# Substitutions in a minibinder against a Niabella acylphosphatase-like protein

The target is an acylphosphatase-like domain-containing protein from Niabella.

Target sequence: MITIEISIKGAPVHAAILEQLEQKARELSITGTLTRNSDGTSVLLSSGTEADVTNYVNWFENLSRQQGFRPEVKNIAFKAFYKFSVS

Starting binder sequence: SANFTKEELEFVLSFLEDNVQEGQISESEARKVMRRLLKDAEKAKEFLEIARKLAQLKPSDEAALARVMRRYRRLMPELLQ

The predicted pose of the binder on its target:
């Protein structure tokens, strides 16, 4: 199990994108958080098996190219989350 | 009703506070979970086992962590009802 932190810059994460993030997380058994900051940046934490998190991050990087996000990906210490939540 | 030792109670409260800080549950939801654990010894035992395993298991032990995560993802919604 791993946790990946993605700092999201360039554009805000709007409601339709949040729905896609949640749906894909369900499909890949990803838990974690999306925190939206007041300055328009966001932090996405994704936890799961290495294979599932890798697939989720690859999918998110494709989405980022389409949306104009500037993701910064960092491996951090594993953290267990019981669901995928947005705050 | 559940009988937590002082050490167990402190551990559960810290675990719930971490969930609040992480945005997984609200403060009121954490209080609800705690009330439910105090009323139901079987759920309290299960919750404590899950929390201990999450603290002890190495991230490389994916099979064991996956089993614990399944239990956690099933139990938390039940406590929040």

All structures and effects on binding described here are computed estimates that have not been tested by experiment.

## I25K/M76R

Problem: Rate the predicted effect of I25K/M76R in the binder: helps, hurts, or neutral?

Solution: Hurts, and severely. Binder I25, in a loop, and M76, in helix 4, both rest against target Y82. The variant cannot be placed reliably, perhaps because two positive charges replace the nonpolar surface around that ring. The starting design remains the parent sequence.

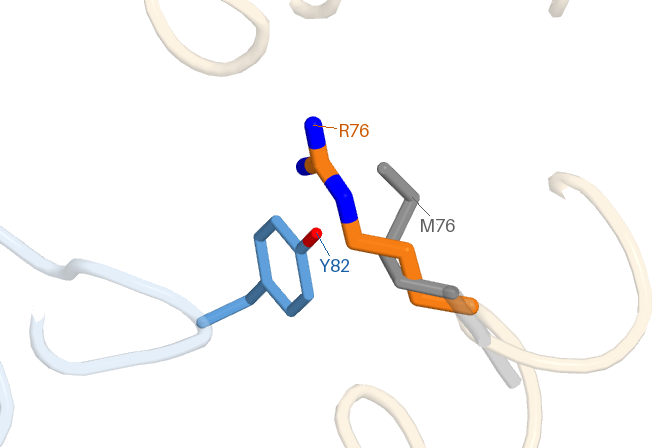
M76R beside target Y82, overlaid on the earlier pose, with the old side chain gray, the new one orange and target residues blue. Throughout, dashed lines are the polar contacts of just the one model drawn; the description keeps to bonds found in a majority of the models.

## Q24E/R73S

Problem: Does Q24E/R73S compromise predicted binding relative to the parent sequence?

Solution: No, it is an improvement, and both substitutions carry forward. Loop residue 24 keeps its contacts with target F81 and Y82 but loses hydrogen bonds to target G32, K83 and S85. In helix 4, R73 lies against target T31 and Y82, whereas the small S73 hydrogen-bonds to the Y82 backbone. Binder N19 and E22 gain hydrogen bonds to target K79 and T33, respectively. Neither substitution can be credited alone.

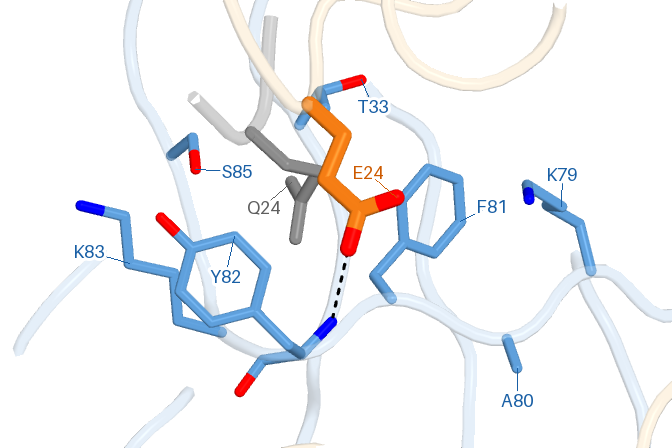
Q24E with target T33, K79 to K83, and S85.

## E24V/E49D

Problem: Could you let me know whether E24V/E49D is likely to hurt the interaction with the target?

Solution: No, it is predicted to help, and this variant becomes the parent sequence. V24 gives up the hydrogen bond to the backbone of target Y82 but still sits against target F81 and Y82, while binder I25 regains contact with Y82. A nonpolar side chain plausibly suits these rings better than a charged one. Binder residue 49, in helix 3, has no lasting target contact in either form, though an indirect contribution is possible.

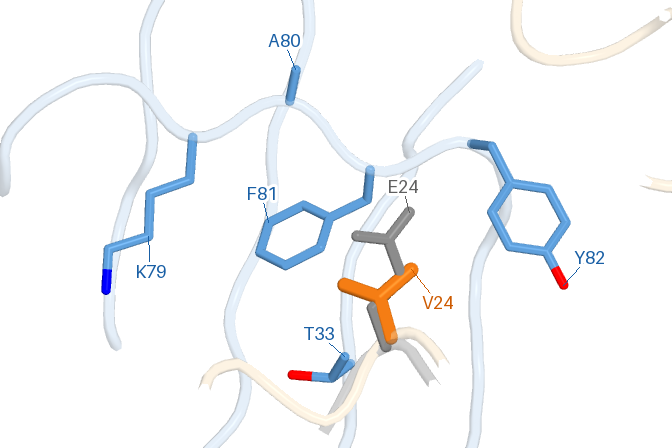
E24V with target T33 and K79 to Y82.

## L65M/S73R

Problem: Can L65M/S73R be regarded as beneficial for engaging the target?

Solution: No, it is predicted to be inconsequential, so the parent sequence stays. In helix 4, M65 covers target M1 and F78 just as leucine does. R73 trades serine's backbone hydrogen bond for contact with target T31 and Y82. Binder E29 gains a salt bridge to target K83, but V24 leaves target Y82, so gains and losses may cancel.

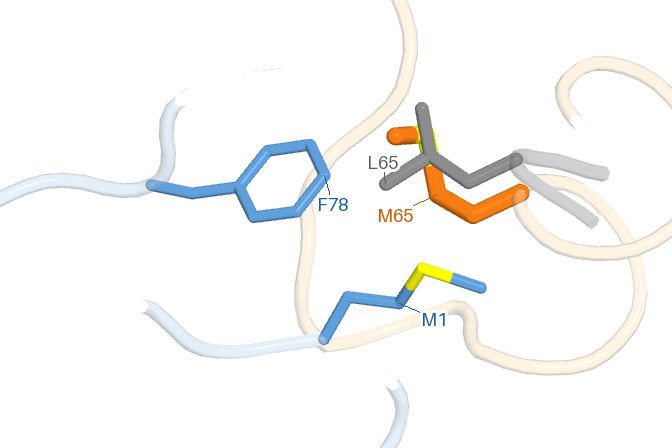
L65M with target M1 and F78.

## V24F/S73M

Problem: Is the V24F/S73M variant predicted to be the better binder?

Solution: No, it is predicted to be worse and is dropped. The bulky F24 meets target K79 and F81 instead of F81 and Y82. M73 reaches target T31 and Y82 but lacks serine's hydrogen bond. Binder Y72 also leaves target F81. Similar changes appear in the neutral L65M/S73R variant, so the cause is uncertain.

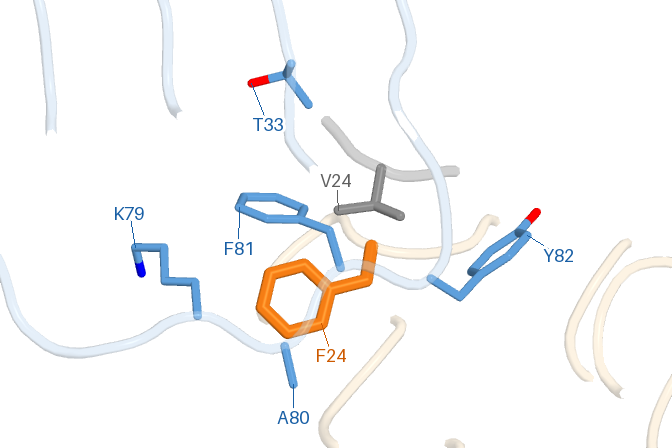
V24F with target T33 and K79 to Y82.

## I25D/S60Q

Problem: Rate the predicted effect of I25D/S60Q: helps, hurts, or neutral?

Solution: Hurts greatly, and the parent sequence is kept. D25 loses isoleucine's contact with target Y82, and loop residue 60, which only grazes target M1 as serine, drifts away as glutamine. The binder shifts, pulling V24 off target F81 and Y82. As with I25K, a charge seems a poor replacement here, although neither is tested alone.

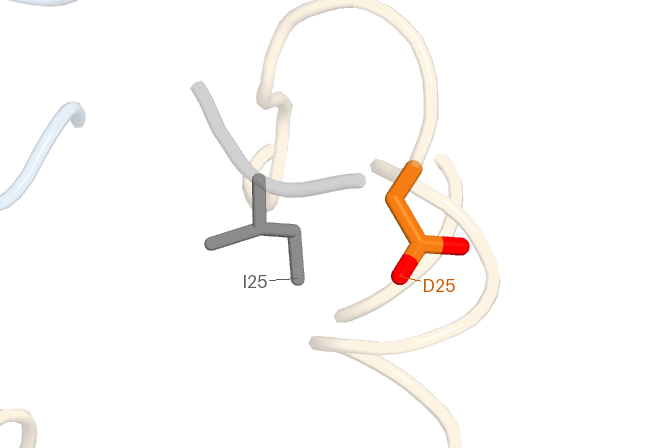
I25D with the old binder overlaid on the new pose and no target residue near enough to draw.

## I25L/S73L

Problem: Does I25L/S73L compromise predicted binding relative to the parent sequence?

Solution: Yes, heavily, so it is discarded. Both leucines touch target Y82, but the hydrogen bond from binder S73 disappears, as does the contact of binder Y72 with target F81. These losses do not explain so large a drop. Isoleucine's particular shape may matter at position 25.

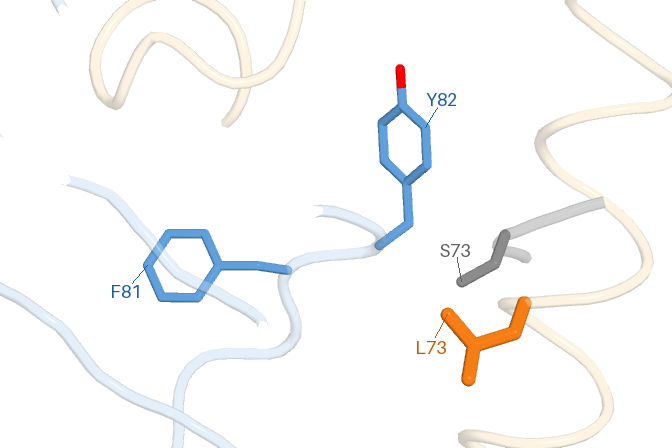
S73L with target F81 and Y82.

## E62S/S73K

Problem: Would you mind telling me whether E62S/S73K is likely to hurt the interaction?

Solution: Yes, it is predicted to hurt, and it is not kept. Binder E62, in helix 4, hydrogen-bonds to the backbone of target M1 and E50 and lies against target M1 and T49. The shorter S62 only brushes M1. K73 contacts target T31 and Y82 without serine's hydrogen bond, so polar anchors weaken at both ends of the interface.

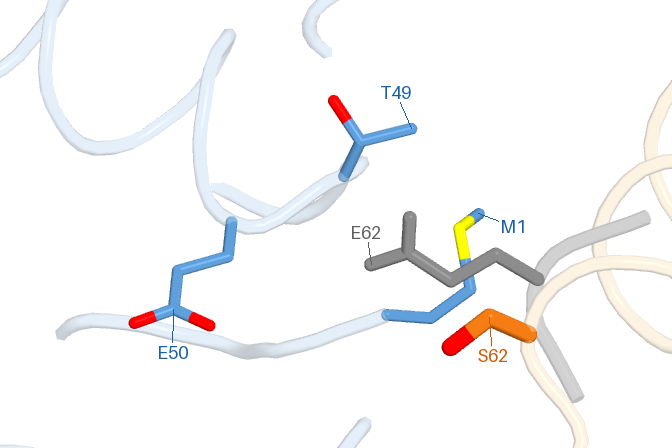
E62S with target M1, T49 and E50.

## L65W/M69I

Problem: Can L65W/M69I be regarded as beneficial for engaging the target?

Solution: No, it is predicted to be detrimental, leaving the parent sequence unchanged. W65 keeps target M1 and F78 and extends to target A80. One helical turn along, binder M69 nestles against target M1 and A80, whereas I69 only skims target A80 and F81. Isoleucine may lack the reach, or tryptophan may crowd the site.

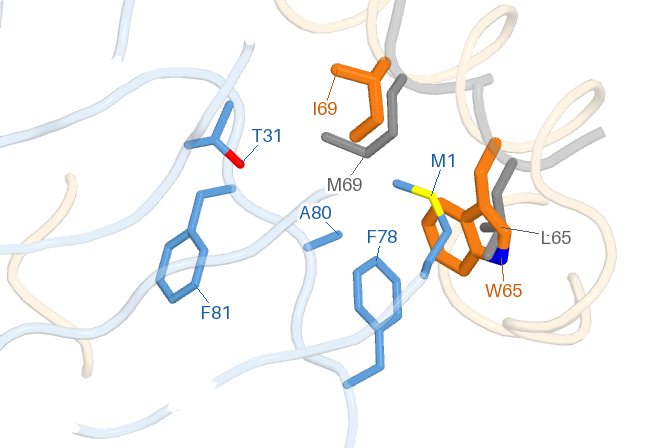
L65W/M69I with target M1, T31, F78, A80 and F81.

## V24L/E62S

Problem: Is the V24L/E62S variant predicted to be the better binder?

Solution: No, it is predicted to be comparable and is not adopted. L24 contacts target K79 and F81 in place of F81 and Y82. This time S62 holds a hydrogen bond to the backbone of target M1. Binder E22 loses its salt bridge to target K79, while binder E29 and L80 pick up target Y82, which may compensate. Glutamate at 62 thus appears replaceable in some settings.

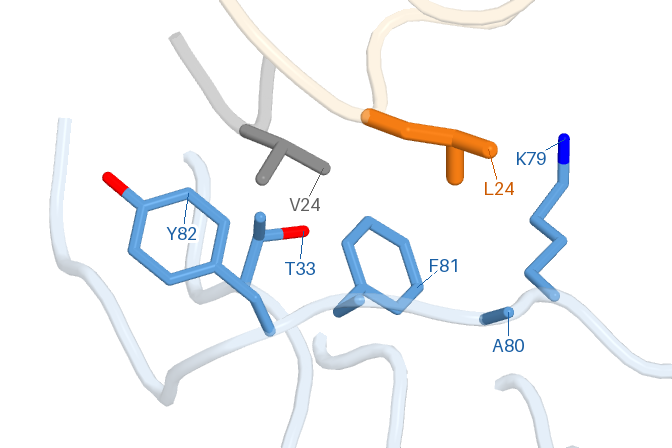
V24L with target T33 and K79 to Y82.

## E22G/E62Q

Problem: Rate the predicted effect of E22G/E62Q: helps, hurts, or neutral?

Solution: Hurts badly, so the parent sequence stands. Glycine removes the salt bridge from binder helix 1 to target K79 and may loosen that helix. Q62 still hydrogen-bonds to target M1 but loses target T49 and E50. Binder P59, in a loop, also loses its backbone hydrogen bond to target M1 and its contact with target F78.

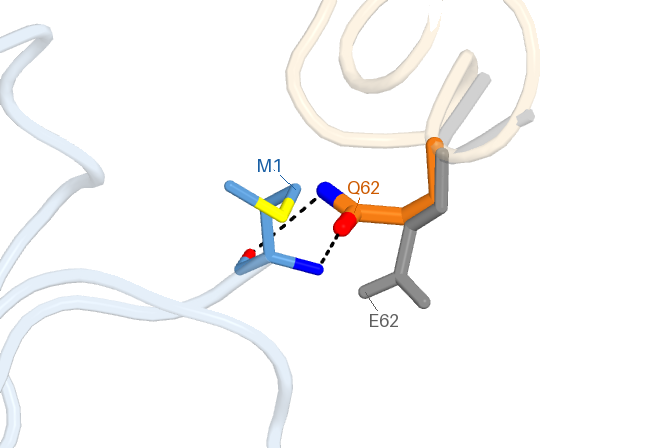
E62Q near target M1, with the old binder overlaid on the new pose.

## E62G/Y72P

Problem: Does E62G/Y72P compromise predicted binding relative to the parent sequence?

Solution: Yes, drastically, and it is set aside. No dependable model of the complex emerges. Glycine removes the side chain that bonds to target M1 and E50, and proline removes the ring that leans on target F81 and Y82. Both residues also tend to destabilize helices, so helix 4 itself may suffer.

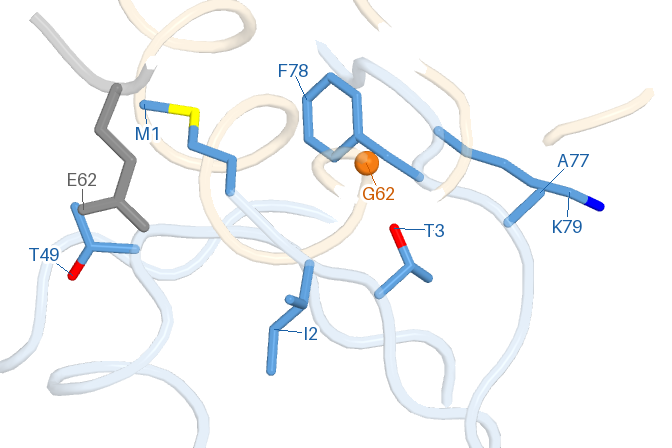
E62G overlaid on the earlier pose, with target M1 to T3, T49, and A77 to K79.

## E22R/E62D

Problem: Could you tell me whether E22R/E62D is likely to hurt the interaction?

Solution: Yes, it is predicted to hurt a great deal and is dropped. R22 gains contact with target F81 and a hydrogen bond to the backbone of target A80, but puts a positive charge beside target K79. The shorter D62 keeps only the hydrogen bond to target M1. Charge repulsion and lost reach probably outweigh the additions.

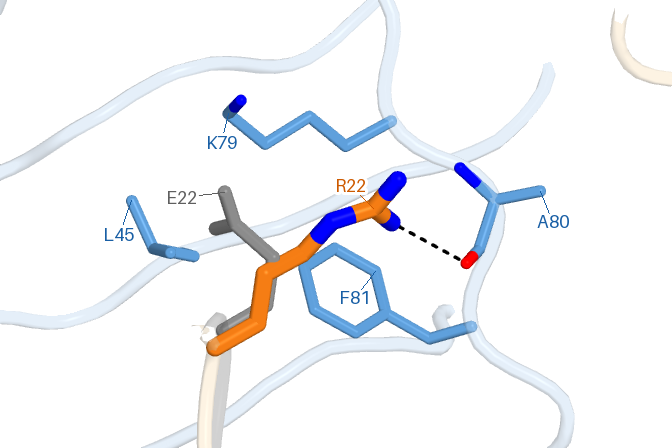
E22R with target L45, K79, A80 and F81.

## V24M/L65M

Problem: Can V24M/L65M be regarded as beneficial for engaging the target?

Solution: Yes, it is predicted to be beneficial and becomes the parent sequence. M24 leaves target Y82 but stretches across target K79, A80 and F81, while M65 preserves leucine's contacts with target M1 and F78. The backbone of binder E22 gains a hydrogen bond to target K79, and binder E29 gains one to target Y82. Methionine's flexible chain may follow this surface especially well at 24, though neither substitution is isolated.

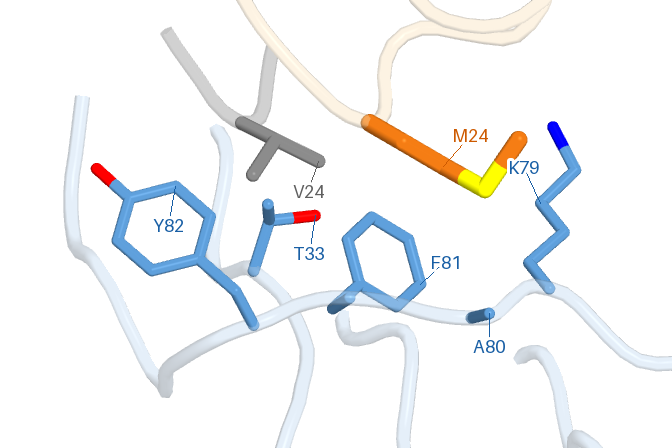
V24M with target T33 and K79 to Y82.

## L54Y/Y72V

Problem: Is the L54Y/Y72V variant predicted to be the better binder?

Solution: No, it is predicted to be much worse and is not kept. In helix 3, Y54 makes fuller contact with target A80 than leucine does. However, V72 hardly reaches target Y82, and binder L80 loses that residue too. Thinner coverage of Y82 is a plausible cause.

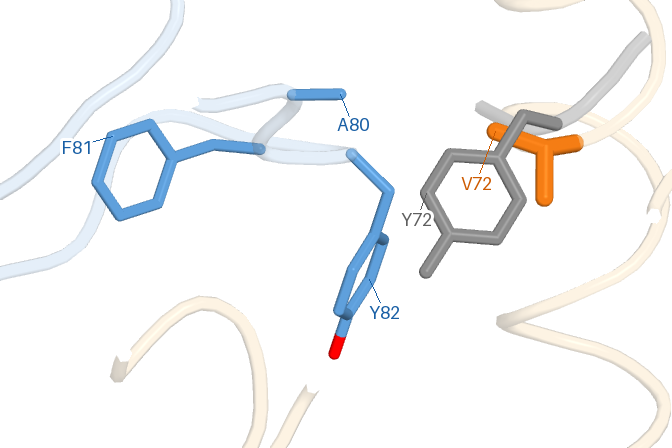
Y72V with target A80, F81 and Y82.

## E62D/S73D

Problem: Rate the predicted effect of E62D/S73D: helps, hurts, or neutral?

Solution: Hurts sharply, and the parent sequence remains. The variant has no credible bound arrangement. In the parent sequence, E62 bonds to the backbone of target M1 and E50, and S73 to that of target Y82. Aspartate may be too short at 62, and at 73 it cannot normally donate a hydrogen bond as serine can.

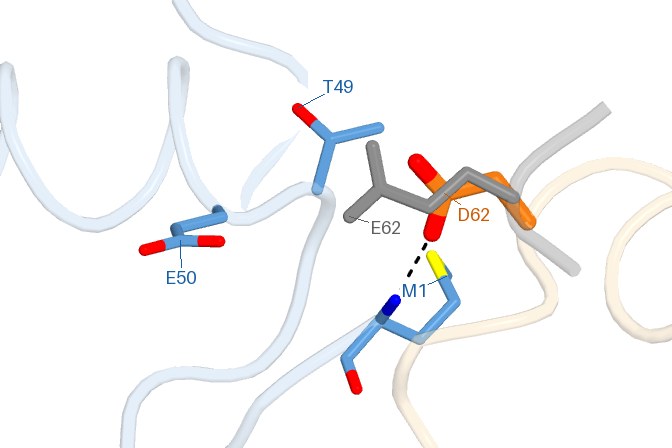
E62D with target M1, T49 and E50.

## M65W/M76A

Problem: Does M65W/M76A compromise predicted binding relative to the parent sequence?

Solution: Yes, substantially, so it is discarded. W65 again adds target A80 to M1 and F78, but binder M69 loses A80, suggesting that tryptophan displaces its neighbor. A76 still touches target Y82, though alanine offers much less surface than methionine.

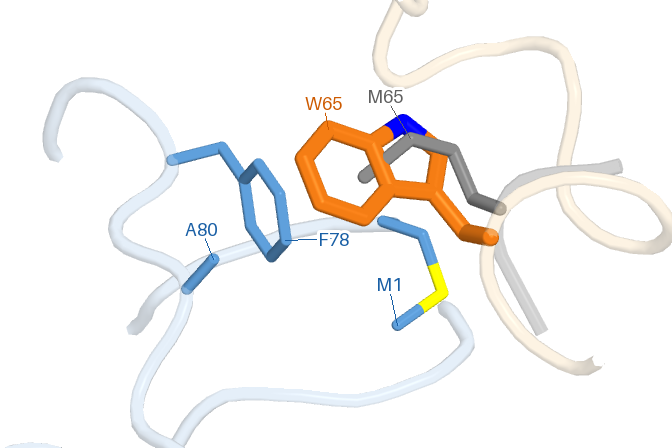
M65W with target M1, F78 and A80.

## P59I/M65I

Problem: Could you let me know whether P59I/M65I is likely to hurt the interaction?

Solution: Yes, it is predicted to hurt severely and is dropped. Binder P59 and M65 each contact both target M1 and F78. I59 keeps only F78, losing the backbone hydrogen bond to M1, and I65 keeps only M1. Proline's rigidity may be what positions the loop for that bond.

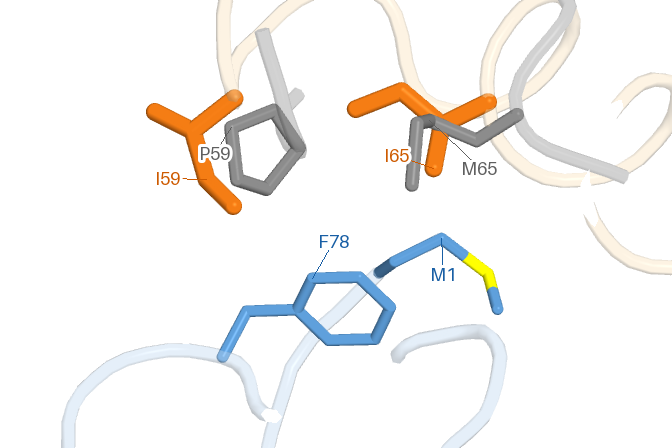
P59I/M65I with target M1 and F78.

## The final design

The best design overall carries Q24M/E49D/L65M/R73S relative to the start. It is predicted to bind far better, and its interface is modeled with confidence.

Final binder sequence: SANFTKEELEFVLSFLEDNVQEGMISESEARKVMRRLLKDAEKAKEFLDIARKLAQLKPSDEAAMARVMRRYSRLMPELLQ

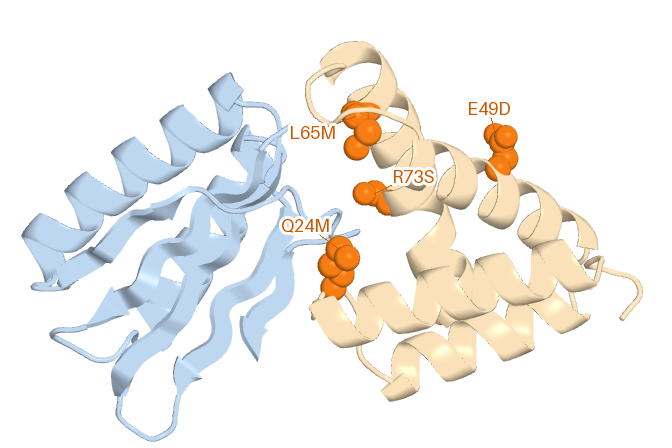
The final complex, with the target pale blue, the binder pale orange and side chains that differ from the start as orange spheres.

## What the target wants from a binder

The predictions favor a largely nonpolar face over target M1 and F78 to Y82, secured by polar contacts. Because substitutions come in pairs, preferences at single positions are inferences.

Around target Y82, the favored binder residues are I25, Y72, M76 and L80, with hydrogen bonds from E29 and S73. Serine fares best at 73, though arginine appears tolerable. Along target K79 to F81, the models favor a flexible nonpolar M24, an acidic E22 to pair with the lysine, and M69 against A80. At target M1 and F78, they favor P59 and methionine or leucine at 65. E62 reaches the backbone of both target M1 and E50, and serine matches it in only one pairing.

The predictions argue against replacing I25, even with leucine, shrinking Y72 or M76, placing a positive charge at 22, using aspartate at 62, or putting tryptophan or isoleucine at 65. Variants with glycine or proline introduced into the contacting helices also fare poorly. Added contacts alone do not ensure better predicted binding, particularly when they come at a neighbor's expense.